Fitting a nanobody to a sulfur carrier protein

A phenylalanine on a beta strand is the landmark of this site, with greasy side chains on one side and charged ones nearby. It belongs to our target, the molybdopterin synthase sulfur carrier subunit from Sulfurihydrogenibium. Every structure and outcome here is a computer model's prediction, not an experimental finding.

Target: MKVKVLYFSQVKDKVGKNEEEIEFEGKTLKDLVDVLVNKYPHIEDILKRSMFAVNESYETMDYNLQDNDIIAIIPPVSGG

Starting nanobody: EVQLVESGGGLVQAGGSLRLSCVASGIIFGDNGLAWYRQPPGNERDWVATIYKTLTFYADSVKGRFTVSRDNAKNTLYLQMNSLEPEDTATYYCWDDDNEIWGQGTLVTVSS

Modelled complex:
Amino acid sequence: MKVKVLYFSQVKDKVGKNEEEIEFEGKTLKDLVDVLVNKYPHIEDILKRSMFAVNESYETMDYNLQDNDIIAIIPPVSGG
Amino acid sequence: EVQLVESGGGLVQAGGSLRLSCVASGIIFGDNGLAWYRQPPGNERDWVATIYKTLTFYADSVKGRFTVSRDNAKNTLYLQMNSLEPEDTATYYCWDDDNEIWGQGTLVTVSS
């Protein structure tokens, strides 16, 4: 399937992109996260602390993705 | 001299509504990723909502009640908060993801 990933804050800085289309063999949000960790091993720790929103809503790792879903990765940010 | 200034906070009864504004100076929002965060008293700063271009994303606790929007002509980010609950009591902060800057915050208190 193919999805669009939006990167914010520290994740955006480490990946070097605002957004990316990812084509992968998988079904769940966890499957996508595994693909991202393989592609960008250095962001594994920040991804584990991030929230994921799919099509406007926070979702858990077992959420079933569909083609053309949009996933926003919202990492923690420090206050002040 | 880049600043974000939030306004519109105050005291409101449960079930009420408020609209928060965040006005930028020294930058132009454009296509910047923009977000609202909130910090309940004595707690960490929690994500509320994000807008990127025309796309919006919401924390589960506010989805359906809050609407994030922006007016680039006024260089302003908005948060419309409806059906407010006491658990929404917090200082609300504007965040510009591209410039990585915070506003100073505006306090929202929701009484039962």

Numbering runs sequentially along each chain, not by an antibody scheme. Mutations are always in the nanobody, and each step is compared with the reference, the best design so far.

Step 1. What do L55F, D97L and D98Y do together? In CDR2, Leu55 rests on target Ile70. In CDR3, Asp97 and Asp98 form salt bridges with target Lys12, and Asp97 also contacts Phe8 and Ser9. Prediction: the variant is far inferior by the score. The model cannot place it confidently, perhaps because Lys12 loses its acidic partners.

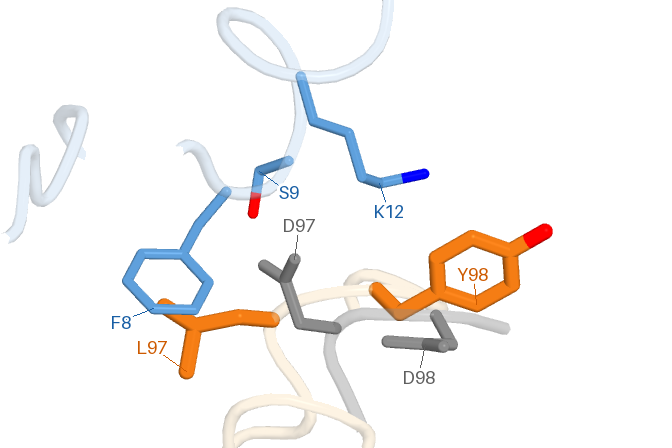
D97L and D98Y near target Phe8, Ser9 and Lys12, with old side chains gray, new ones orange and target residues blue. Here and below, any dashes link polar atoms that lie close in one sampled model; some don't hold up in repeat predictions, and the text doesn't count them.

Step 2. How about T50Y, Y52K and E100Q? Thr50 touches target Phe8, Tyr52 lies against target Leu6 and Phe8 while hydrogen bonding to Glu19, and Glu100 sits near the target's like-charged Asp13. Prediction: these are expected to hurt badly. No reliable pose emerges. Crowding at 50 or lost aromatic packing at 52 could be responsible.

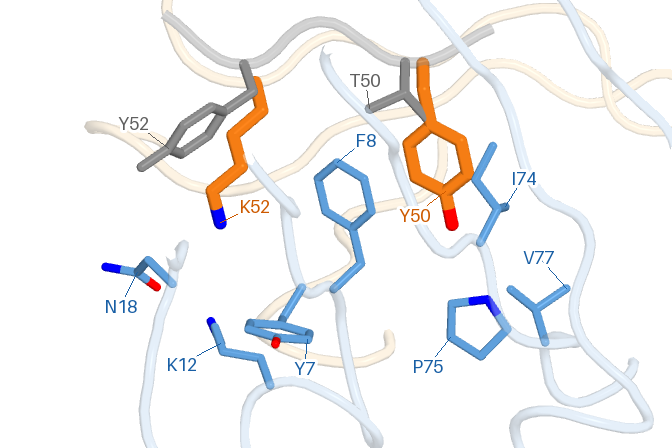
Y52K and T50Y near target Phe8, Asn18 and Ile74.

Step 3. What happens with G33Y, N99Y and E100K? Gly33 in CDR1 grazes target Phe8, Asn99 has no lasting contact, and Glu100 neighbors target Asp13. Prediction: binding is much less likely, by the model. The pose is uncertain, though a ring may be too bulky for the glycine's place.

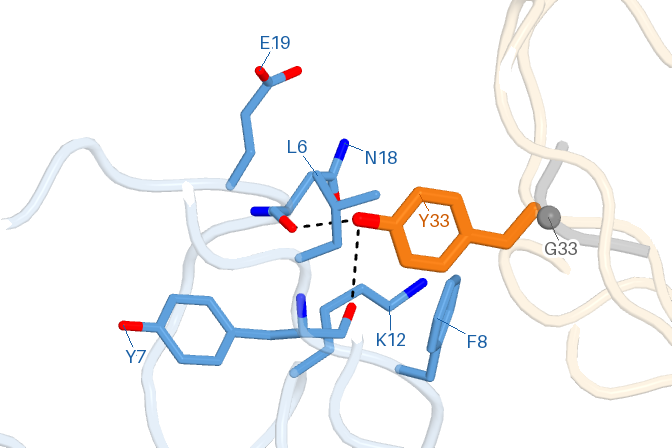
G33Y near target Phe8, Lys12 and Asn18.

Step 4. What does F57Y do alone? Phe57 in CDR2 covers target Leu6, Ala53, Glu56 and Ala72. Prediction: the mutant is inferior by the score. Tyrosine keeps those neighbors and Thr56 gains a hydrogen bond to target Glu56, but the nanobody's Tyr58 loses its backbone bond to that residue, and Trp95 leaves target Val77. The hydroxyl may nudge the pose.

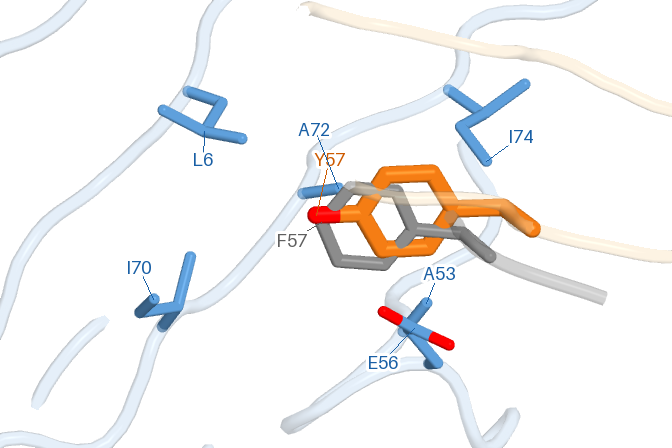
F57Y near target Leu6, Ala53, Glu56 and Ala72.

Step 5. What about L55S, F57I and D97I? Leu55 and Phe57 cover the target's hydrophobic strands, while Asp97 bonds to its Ser9 and Lys12. Prediction: a large drop in the modelled chance of binding. There is no trustworthy pose, plausibly because packing and charge pairing suffer together.

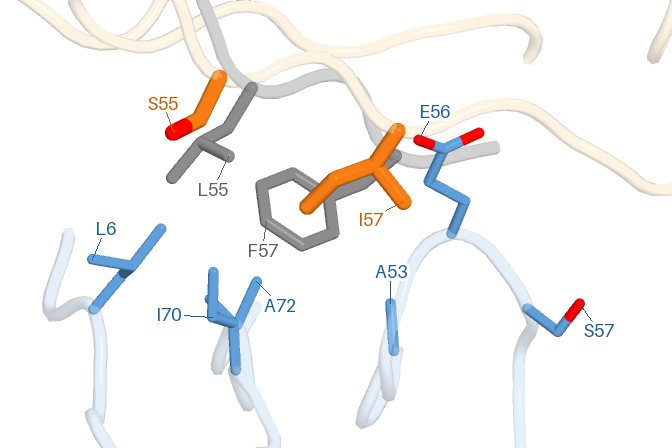
F57I and L55S near target Leu6, Ile70 and Ala72.

Step 6. How does F57W compare? Phe57 again starts on target Leu6, Ala53, Glu56 and Ala72. Prediction: this is expected to hurt. Tryptophan reaches target Phe8 and hydrogen bonds to the Asn55 backbone, but the backbone link to Glu56 goes, as do framework contacts with target Ser57 and Gly79. The larger ring seems to displace its surroundings.

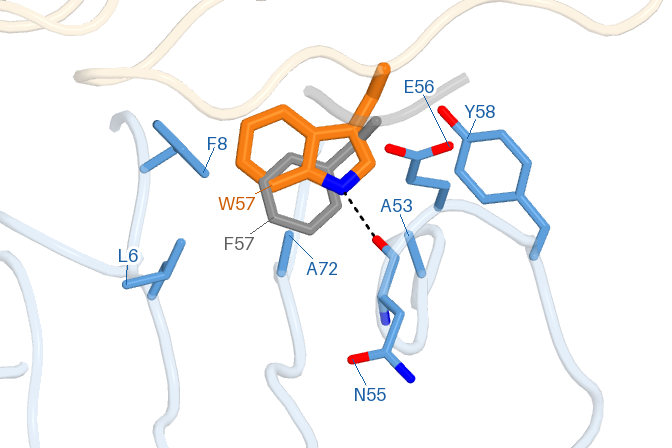
F57W near target Leu6, Phe8, Ala53 and Asn55.

Step 7. What follows from F29L, G33Y and L34V in CDR1? Only Gly33 brushes the target, at Phe8. Prediction: the design is far less likely to bind, by the model. Its placement is unresolved. G33Y is shared with step 3, making it a suspect, though it is never tested alone.

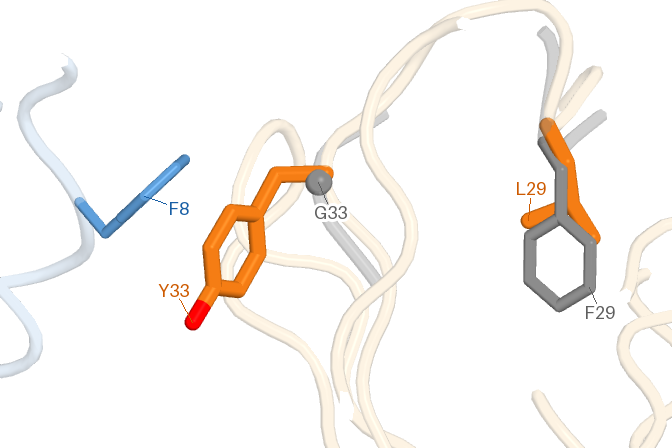
G33Y and F29L, with target Phe8.

Step 8. And T56G, F57K and Y58K? Thr56 skims target Glu56, Phe57 covers the patch around target Leu6, and the nanobody's Tyr58 pairs backbones with Glu56. Prediction: by the score, this is far inferior. No convincing complex forms, and a charged lysine probably suits that greasy patch poorly.

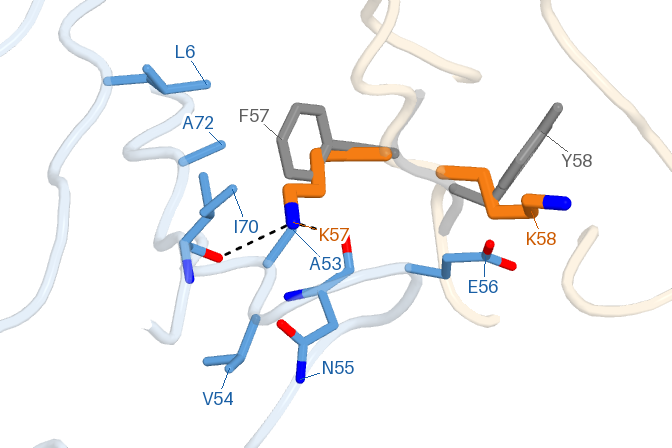
F57K and Y58K near target Leu6, Ala53 and Glu56.

Step 9. What does L55W bring? Leu55 touches only Ile70 on the target. Prediction: the mutation is expected to help, and this becomes the reference. Tryptophan keeps Ile70 and extends to target Lys4 and Leu6, while Thr56 gains a hydrogen bond to target Glu56. The broad ring likely covers surface that leucine cannot reach.

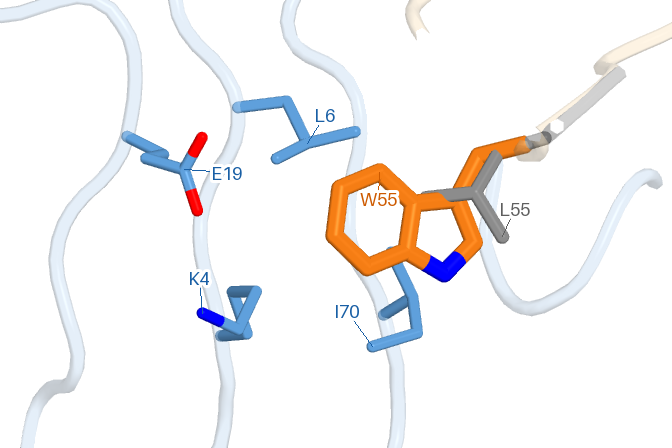
L55W near target Lys4, Leu6 and Ile70.

Step 10. What is the effect of Y52F? Tyr52 leans on target Leu6, Phe8 and Glu19, hydrogen bonding to the last. Prediction: the model finds binding less likely. Phenylalanine holds Leu6 and Phe8 but loses Glu19. Since only the hydroxyl is removed, its hydrogen bond appears to matter.

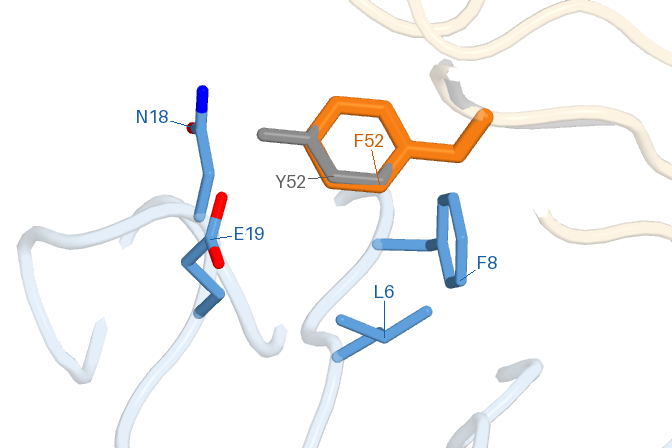
Y52F near target Leu6, Phe8 and Glu19.

Step 11. How do G33D, F57Y and E100K combine? Gly33 grazes target Phe8, Phe57 spans target Leu6, Ala53, Glu56, Ile70 and Ala72, and Glu100 faces target Asp13. Prediction: the result is far superior by the score, and all three mutations join L55W in the reference.

Asp33 packs against Phe8 and forms a salt bridge with target Lys12, while Lys100 forms one with Asp13. Tyr57 trades Ile70 for Phe8 and Ile74. The nanobody's backbone now bonds to target Glu56 from position 56, and to target Tyr58 from 58. Better charge matching is a plausible reason, but no single mutation can take the credit, and F57Y alone was unfavorable earlier.

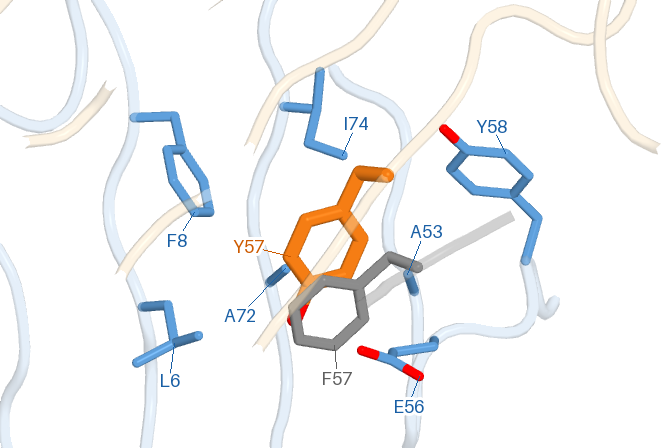
F57Y near target Leu6, Phe8, Ala72 and Ile74.

Step 12. What comes of D33S, Y58F and D97T? Asp33 and Asp97 both pair with target Lys12, Asp33 also touches target Phe8, and the nanobody's Tyr58 bonds through its backbone. Prediction: expect these to hurt greatly. Phe58 preserves the backbone bond, but Ser33 and Thr97 only skim the target. The lost salt bridges are the likeliest cause.

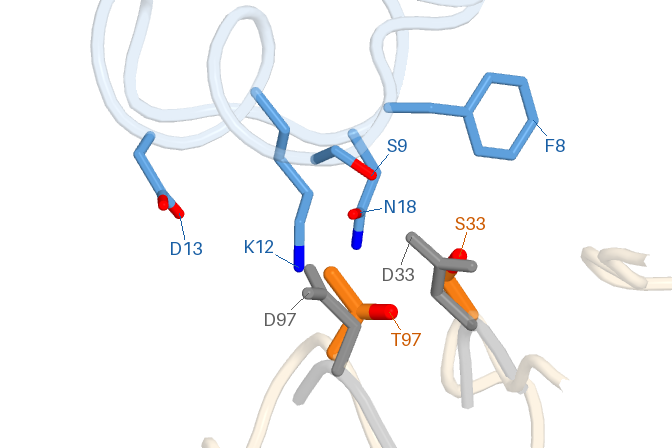
D33S and D97T near target Phe8, Lys12 and Asp13.

Step 13. What about Y52I, K53Q and Y58F? Tyr52 contacts target Leu6, Phe8, Asn18 and Glu19, Lys53 forms a salt bridge with Glu19, and position 58 bonds through its backbone. Prediction: the variant scores as far inferior. Ile52 keeps only Leu6 and Phe8, Gln53 offers Glu19 a neutral hydrogen bond, and Phe58 retains its backbone link. A looser hold on Glu19 may explain it.

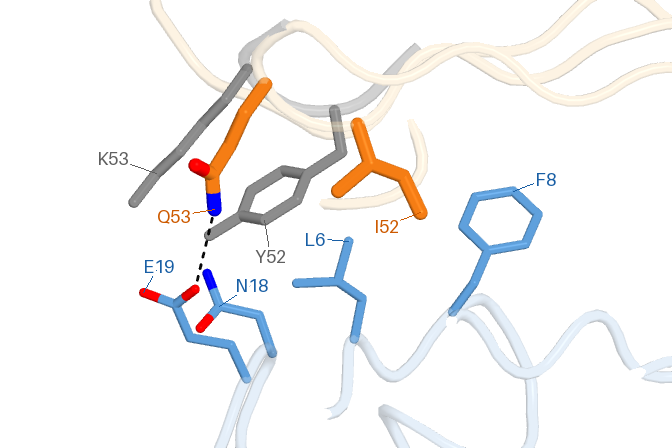
Y52I and K53Q near target Leu6, Phe8, Asn18 and Glu19.

Step 14. What does K100G change? Lys100 has a salt bridge with target Asp13. Prediction: the score is about level, and the reference stays. Glycine makes no lasting contact, so the bridge seems dispensable. Any benefit from E100K may come from removing the acid.

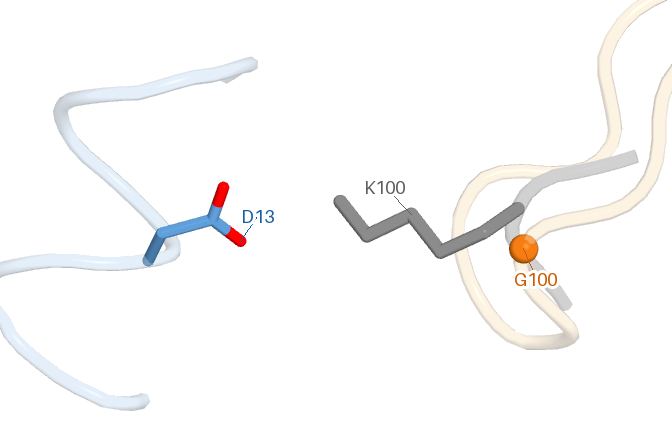
K100G beside target Asp13.

Step 15. How does N99H fare? Asn99 in CDR3 has no stable target partner. Prediction: the modelled chance of binding is essentially unchanged, and Asn99 stays. Histidine finds no partner either, which probably explains the indifference.

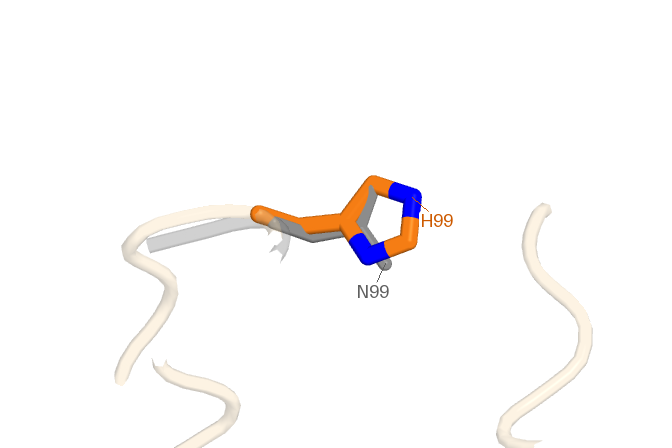
N99H, with no target residue close enough to draw.

Step 16. What do F29L, N32G and L34Q do? None of these CDR1 residues steadily touches the target. Prediction: the design is more likely to bind, by the model, and becomes the reference. The replacements make no steady contacts either, so contacts cannot explain the gain. An effect on loop shape is one guess.

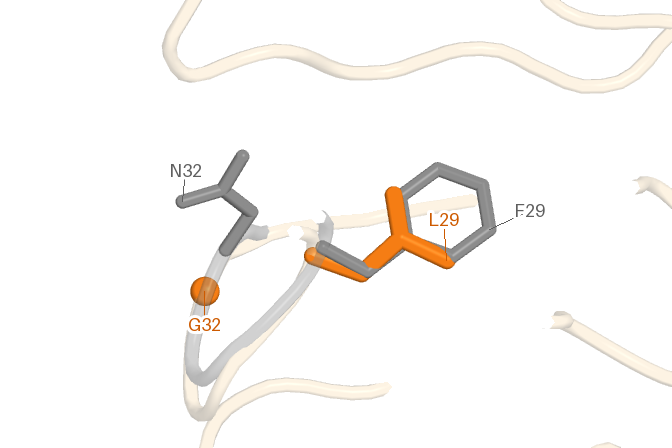
F29L and N32G, with no target residue close enough to draw.

Step 17. What happens with Y52M? Tyr52 still packs against target Leu6, Phe8, Asn18 and Glu19, with its hydrogen bond to Glu19. Prediction: this is expected to hurt severely. Methionine retains Leu6 and Phe8 but drops Asn18 and Glu19, and Tyr57 slips off Phe8. Both ring and hydroxyl seem to count here.

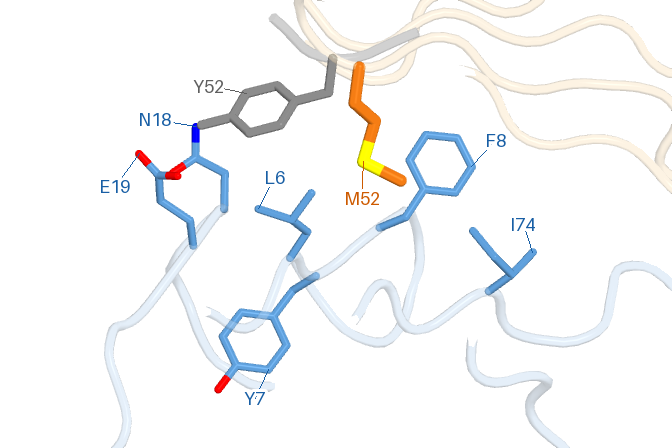
Y52M near target Leu6, Phe8, Asn18 and Glu19.

The best design is the one from step 16, carrying F29L, N32G, G33D, L34Q, L55W, F57Y and E100K. It is far superior to the start by the score, with a confidently predicted interface.

Final nanobody: EVQLVESGGGLVQAGGSLRLSCVASGIILGDGDQAWYRQPPGNERDWVATIYKTWTYYADSVKGRFTVSRDNAKNTLYLQMNSLEPEDTATYYCWDDDNKIWGQGTLVTVSS

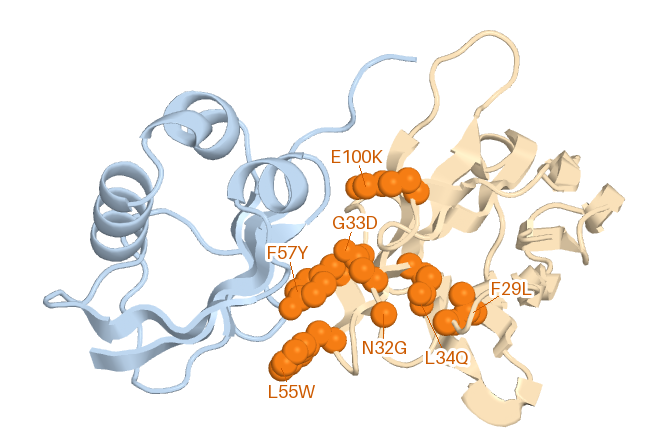
The final complex, with the target pale blue, the nanobody pale orange and side chains that differ from the start as orange spheres.

So what does this target want? The predictions favor aromatic CDR2 side chains over its hydrophobic strands: Trp55 on target Leu6 and Ile70, and a single ring at 57 reaching target Ala53 and Ala72. That ring is tyrosine in the best design, though phenylalanine is preferred in the starting background. Tyr52 covers target Leu6 and Phe8 and, with Lys53, holds target Glu19. Thr50 adds to the cover on Phe8, framework Tyr37 and Trp47 rest on target Val77, and positions 56 and 58 supply backbone hydrogen bonds.

The predictions also favor acids at 33, 97 and 98 around target Lys12, although the evidence comes from combined mutations. At 100, near target Asp13, lysine and glycine do about equally well. They argue against replacing Tyr52, putting tryptophan at 57 and, less certainly, placing a bulky ring at 33 or stripping away the acids that meet Lys12.